# Swaps in a minibinder against a betaproteobacterial lipoprotein

Target, a lipoprotein from Betaproteobacteria: MRFFCLYILLCISCQSLAEDALPKDVSSYLELRESCDHWRGEYGYDEERQADINWSICQSCSGTDAKLKKLKHKYKNQEKILTKLNELESEIEPKDKSAARQFCKKTRKPEWYK

Starting binder: SDEEFEKFAEKLIEMIESGKASPEEIAAYYWFIAMKFGGKNSPRYKELEKLIDELEEKAEKNQ

Here is the predicted structure of the unmutated complex.
């Protein structure tokens, strides 16, 4: 007899507890930052793959430092939330705030993201 | 990888040295490299920052 208790507990607990335990703006940011960290680590082995990476970095990484700073300020008195936010590396973007906007303005959305 | 970083860094240096890229285009490509290679706190990003500063100082002296 095969029980999926461990898998179900881990999957269900992560989904339910994360969403119920965290405000939506925090959980949405954490999801976006996870995508950012994933895509900026991906290797561009051809032009099509590089376009996917560039677009995904633009969608998930642009403005991440400012968003994190705002959330840390909003939740500064909620230790559980602030501890979670402090697990992330802060200030990973160059200081020029317009640089991300300029790069992403020229970045083409891949056809399969429609 | 080191080859990928060198490819992007060489392109950025070419953009700066050619004089054909606008400051905005250079900054945009710089942001991409920083995000790709570990953010502004990474050793590779710091090396690139130092190189760009040296290139800018050289350009100012030669004007």
């Amino acid at each position: 007899m095969r029980f999926f208790c461990l898998y179900i507990l881990l999957c269900i607990s992560c989904q339910s507890l994360a969403e119920d335990a965290l405000p939506k703006d925090v959980s949405s940011y954490l999801e976006l930052r996870e995508s950012c960290d994933h895509w900026r680590g991906e290797y561009g082995y051809d032009e099509e793959r590089q376009a996917d990476i560039n677009w995904s970095i633009c969608q998930s990484c642009s403005g991440t430092d400012a968003k994190l700073k705002k959330l840390k300020h909003k939740y500064k008195n909620q230790e559980k939330i602030l501890t979670k936010l402090n697990e992330l590396e802060s200030e990973i973007e160059p200081k020029d705030k317009s640089a991300a906007r300029q790069f992403c303005k020229k970045t083409r959305k891949p056809e399969w993201y429609k | 990888s080191d080859e990928e970083f060198e490819k992007f860094a060489e392109k950025l240096i070419e953009m700066i040295e050619s004089g054909k890229a606008s400051p905005e285009e250079i900054a945009a490509y710089y942001w991409f490299i920083a995000m790709k290679f570990g953010g502004k706190n990474s050793p590779r990003y710091k090396e690139l920052e130092k190189l760009i500063d040296e290139l800018e100082e050289k350009a100012e002296k030669n004007q």

The effect of each swap was inferred from computed models, so structures and outcomes alike are predictions, not measurements.

1. Swapping E to H at position 4 and K to R at position 40 raised the binder's predicted affinity. In helix 1, H4 still lay against target Y43 and added a hydrogen bond to target Y45. In the loop, binder R40 kept the salt bridge to target E91 and hydrogen-bonded to the backbone of target E93, despite nearing the positive target K95. Arginine's extra hydrogen-bond donors may have suited this site, but neither swap was tested alone. This design became the template, the running best on which the next step was built and judged.

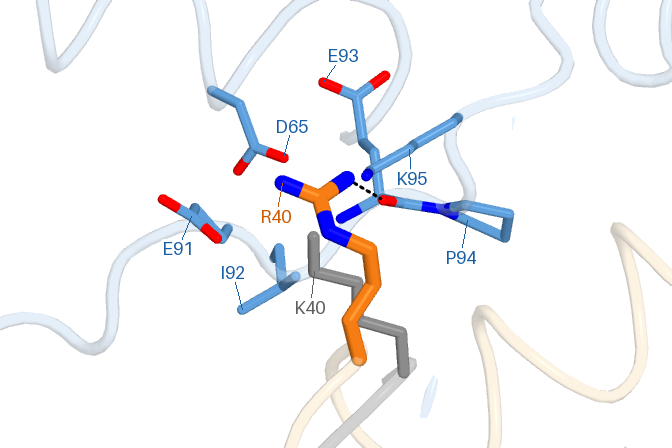
K to R at position 40, with the old side chain gray, the new one orange, and target residues including E91, E93 and K95 blue. These views use one predicted model apiece and draw its polar contacts as dashes; a bond that most other predictions lack is treated as absent in the text.

2. M to Y at position 35 was predicted to weaken binding greatly. From helix 2, the methionine had rested against target C61, I92, E93 and P94; with tyrosine, the binder could not be placed reliably. A rigid ring was probably too bulky for a space that a flexible chain could fit. The template was unchanged.

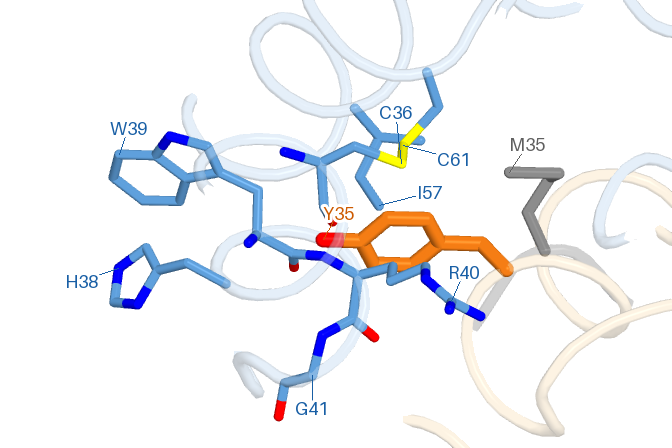
M to Y at position 35, overlaid on the template's pose near target R40, I57 and C61.

3. M to V at position 35, with E to K at position 56, gave a predicted gain. V35 kept the contact with target C61, gave up I92, E93 and P94, and met target R40 through packing and a backbone hydrogen bond. Binder W31 gained contact with target S62 and E93, including a hydrogen bond to the latter. Position 56 had no lasting target contact in either form, so the compact valine was the likelier, though unproven, cause. Both swaps entered the template.

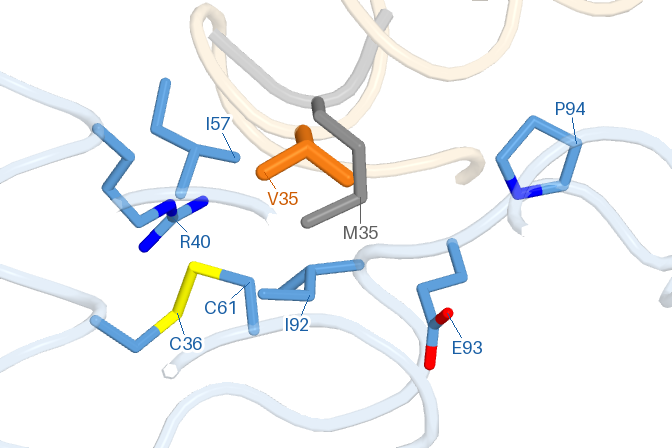
M to V at position 35, with target R40, C61, I92, E93 and P94.

4. With Y to N at position 30 and Y to R at position 45, predicted affinity fell sharply. Binder Y30 had lain against target P94, which N30 only grazed. R45 formed hydrogen bonds to the backbone of target E91 and E93, but binder R40 lost its own bond to E93, and binder K36 left target I57. Losing a ring against proline, or setting arginines in competition for the same backbone, could have been responsible. Neither swap was kept.

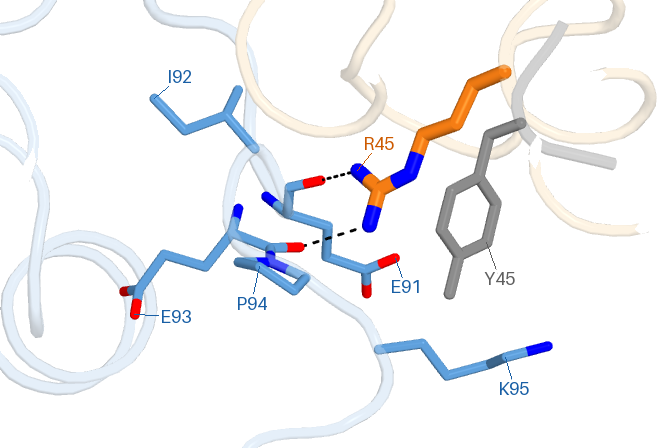
Y to R at position 45, beside the target stretch from E91 to K95.

5. This step combined A to W at position 28, W to N at position 31, F to V at position 32 and G to R at position 39, for a large predicted loss. No dependable complex emerged. Binder A28, W31 and F32 had all touched target F103, and both aromatics had also reached target I57. Shrinking them while enlarging the alanine plausibly spoiled a hydrophobic fit, though no single swap could be blamed. All were dropped.

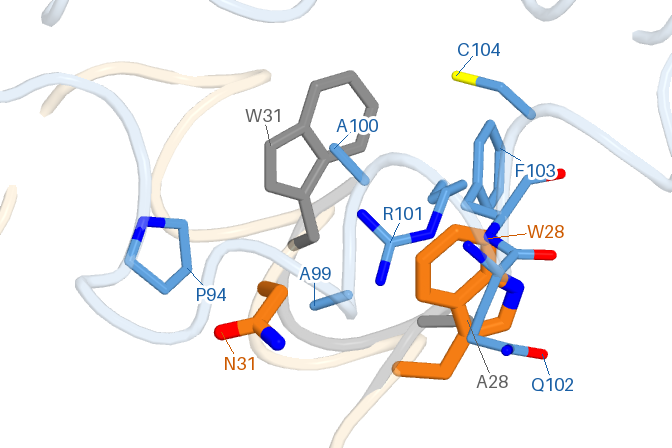
W to N at position 31 and A to W at position 28, overlaid on the template's pose near target P94, A99, Q102 and F103.

6. F to K at position 8 and E to I at position 24 were expected to hurt badly. Binder F8 had leaned on target Y43, whereas E24 had only skimmed target Q102, and the variant's placement was uncertain. Trading an aromatic contact for a charge seemed the more probable cause, but the two swaps were not separated. The template stood.

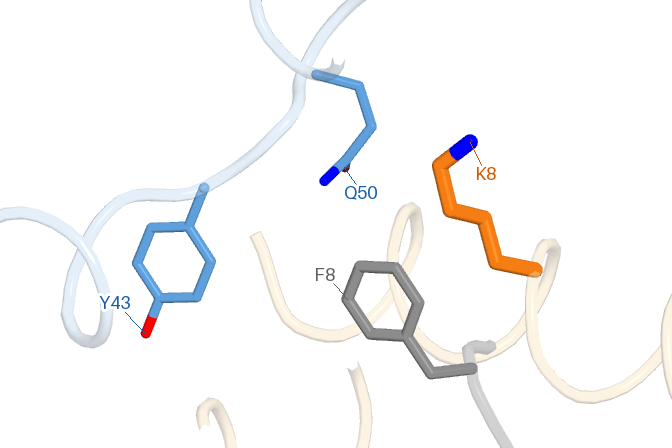
F to K at position 8, with target Y43 and Q50.

7. A variant with F to L at position 8, A to Q at position 27, G to P at position 39 and R to K at position 40 was predicted to bind far worse. Q27 reached target A99 and P39 met target E89, but L8 lost target Y43, and K40 held none of the arginine's contacts with target E91, E93 and K95. The losses apparently outweighed the additions, and the variant was set aside.

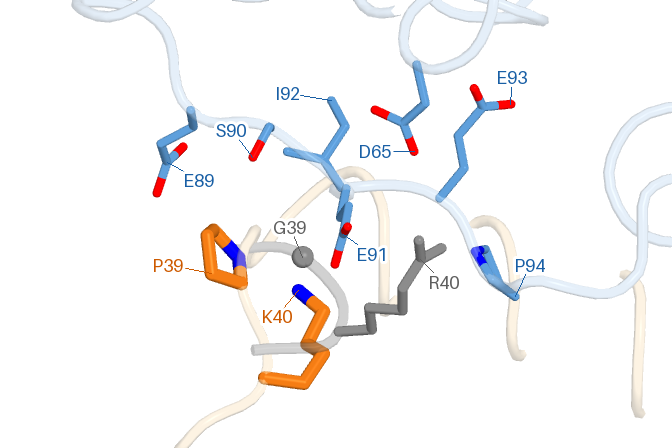
R to K at position 40 and G to P at position 39, with target D65, E89, E91 and E93.

8. Reverting V to M at position 35 and R to K at position 40 lowered predicted affinity steeply. M35 returned to target I92 and E93 but left target R40, while binder W31 lost its packing against target S62 and E93. K40 retained only the salt bridge to target E91. This suggested that charge alone did not replace arginine's hydrogen bonds, although the methionine may have shared the blame. Neither reversion was retained.

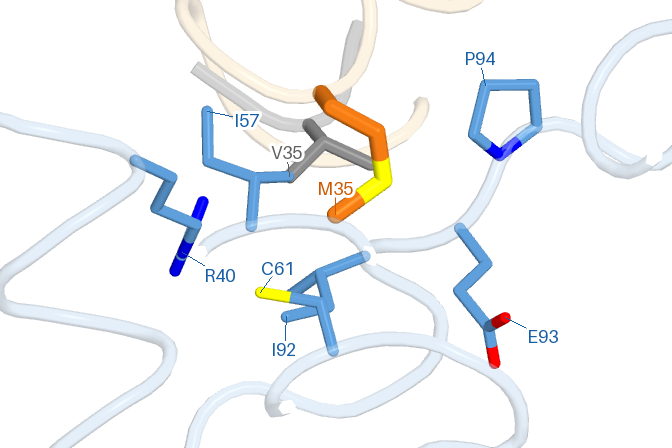
V to M at position 35, among target R40, C61, I92 and E93.

9. K to W at position 7 and N to H at position 41 were predicted to weaken binding. Binder K7 had brushed target Y43, and the tryptophan found no stable partner. H41 preserved the hydrogen bond to target E91 and added packing there, while binder K36 slipped off target I57. These small shifts did not clearly explain the result, and the template stayed.

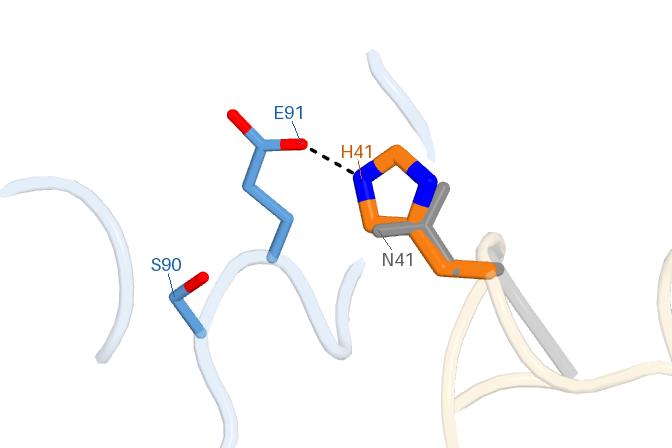
N to H at position 41, next to target S90 and E91.

10. Predicted affinity rose with Y to L at position 45. The tyrosine, in helix 3, had made only glancing contact with target P94, and the leucine had no persistent target contact, so the interface offered no explanation. Leucine is hydrophobic and favors helices, and it may have steadied the binder's own fold. L45 joined the template.

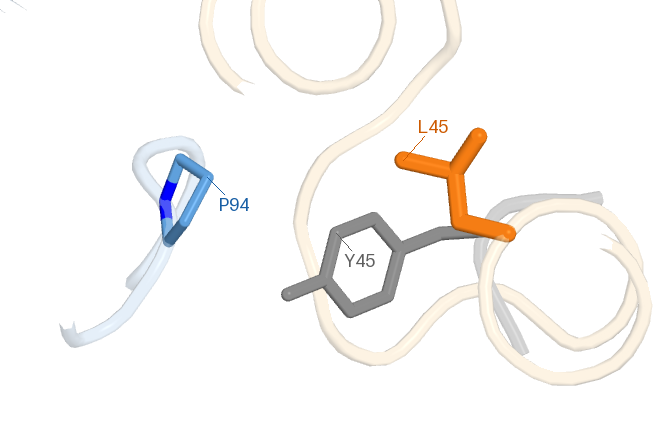
Y to L at position 45, with target P94.

11. G to P at position 39 left predicted affinity essentially unchanged. Glycine had lightly touched target E89, E91 and I92, and proline did the same while also brushing S90. The binder's loop appeared to tolerate a more rigid residue without profiting from it, and the template kept its glycine.

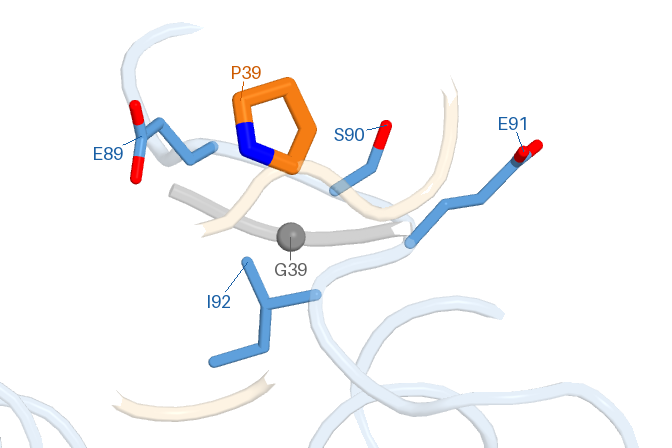
G to P at position 39, facing target E89, S90, E91 and I92.

12. L to G at position 45 brought a large predicted loss. Neither residue engaged the target steadily, yet binder F32 lost target N54 and binder K36 lost target Y43 and I57, although W31 gained target C61. Glycine lacks a side chain and tends to loosen helices, so it may have undermined the support behind the binding face. The leucine stayed.

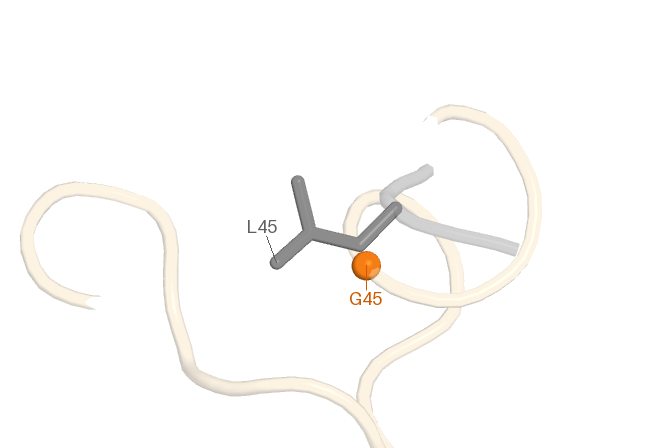
L to G at position 45, with no target residue near enough to draw.

13. Together, E to K at position 10, I to V at position 16, G to P at position 39 and E to K at position 60 were predicted to strengthen binding. P39 settled against target E89, and binder R40 added a salt bridge to target D65. The other swapped positions had no sustained target contact. Since proline alone had been neutral in step 11, its companions probably contributed, perhaps by making the binder less negative opposite an acidic target loop. All four were carried forward.

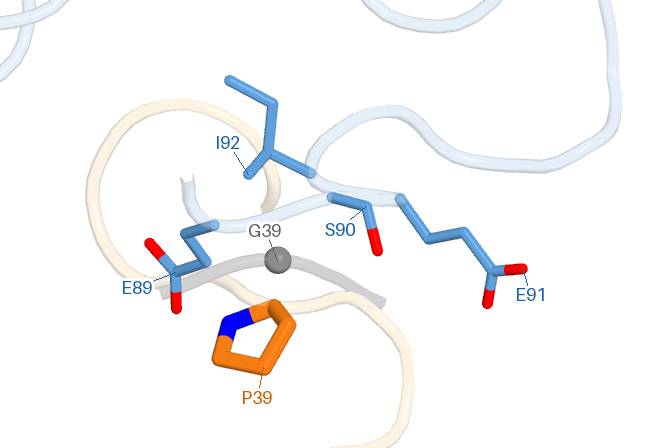
G to P at position 39, alongside the target loop from E89 to I92.

14. Swapping E to H at position 25 and P to V at position 39 was expected to hurt severely. The model gave no trustworthy arrangement of the two chains. Binder E25 had formed a salt bridge with target K106, which histidine could not reproduce, and valine may have reshaped the loop where proline had met target E89. Either could have mattered, and both were discarded.

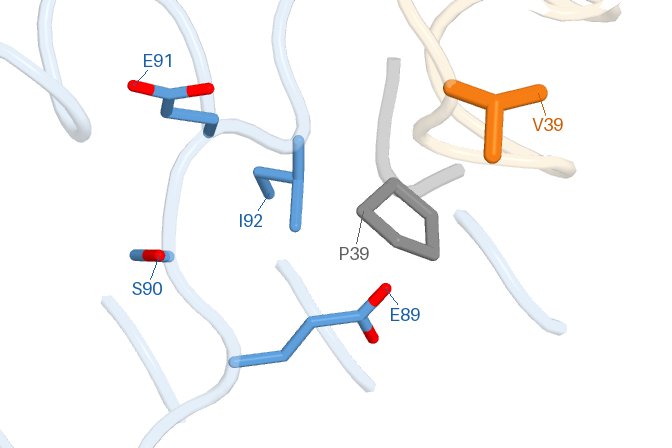
P to V at position 39, near target E89, S90, E91 and I92.

15. After A to L at position 27, A to E at position 28, V to L at position 35 and R to M at position 40, predicted affinity fell far below the template's. The binding position was left unresolved. Methionine could not supply binder R40's salt bridges to target D65 and E91, glutamate put a charge where A28 had met target F103, and leucine enlarged the side chain facing target C61. Their separate effects were unknown, and none was adopted.

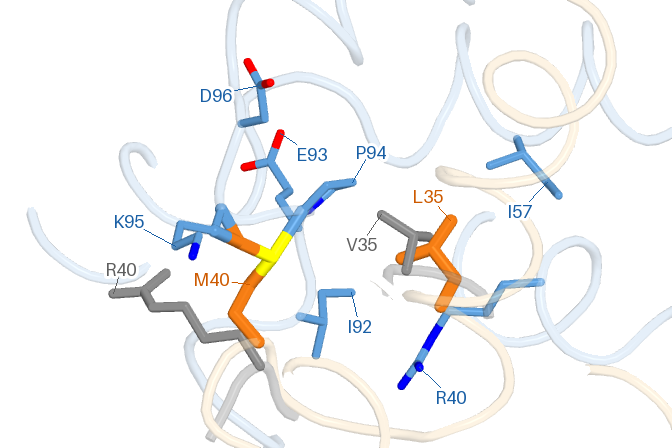
V to L at position 35 and R to M at position 40, overlaid on the template's pose near target R40, I57, E93 and K95.

16. With K to Q at position 36 and N to L at position 41, the design was predicted to bind worse. Q36 kept the lysine's packing against target R40, Y43 and I57 and its hydrogen bond to the E42 backbone, but lost the one to the backbone of target R40. L41 gave up a faint contact with target E91. Elsewhere, binder F8, F32 and R40 parted from target Y43, I57 and D65, respectively, suggesting that one or both swaps had shifted the wider interface. The template was retained.

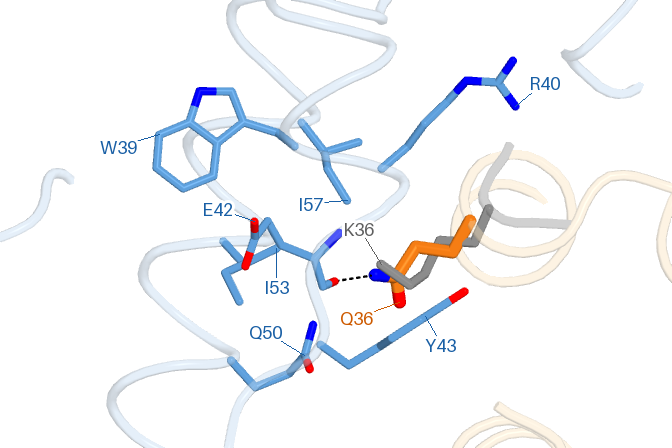
K to Q at position 36, with target R40, E42, Y43 and I57.

The best design came from step 13 and was predicted to bind far better than the start, with a confidently modelled interface.

Final binder: SDEHFEKFAKKLIEMVESGKASPEEIAAYYWFIAVKFGPRNSPRLKELEKLIDELKEKAKKNQ

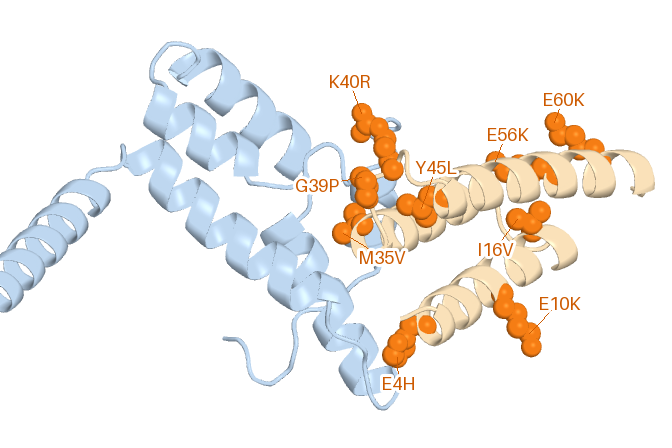
The whole final complex, with the target pale blue, the binder pale orange and side chains that differ from the start as orange spheres.

Against this target, the predictions favored a hydrophobic face on binder helix 2: a small A28 against target Q102 and F103, a large aromatic W31 spanning target I57, P94 and F103, F32 on target N54 and I57, and a compact V35 beside target R40 and C61. Aromatic rings flanked it, with binder Y30 on target P94 and binder H4, F8 and F37 on target Y43.

Around that face, the favored design had an acidic E25 paired with target K106, K36 bonding to the backbone of target R40 and E42, and arginine at binder position 40 engaging target D65, E91 and the E93 backbone. Proline was tolerated at binder position 39, and leucine was preferred at position 45, away from the target.

The predictions argued most directly against tyrosine at binder position 35 and glycine at position 45. From combined swaps, and so less certainly, they also disfavored removing the binder's aromatics at positions 8, 30, 31 and 32, neutralizing its E25 or K36, or replacing its R40, even with lysine.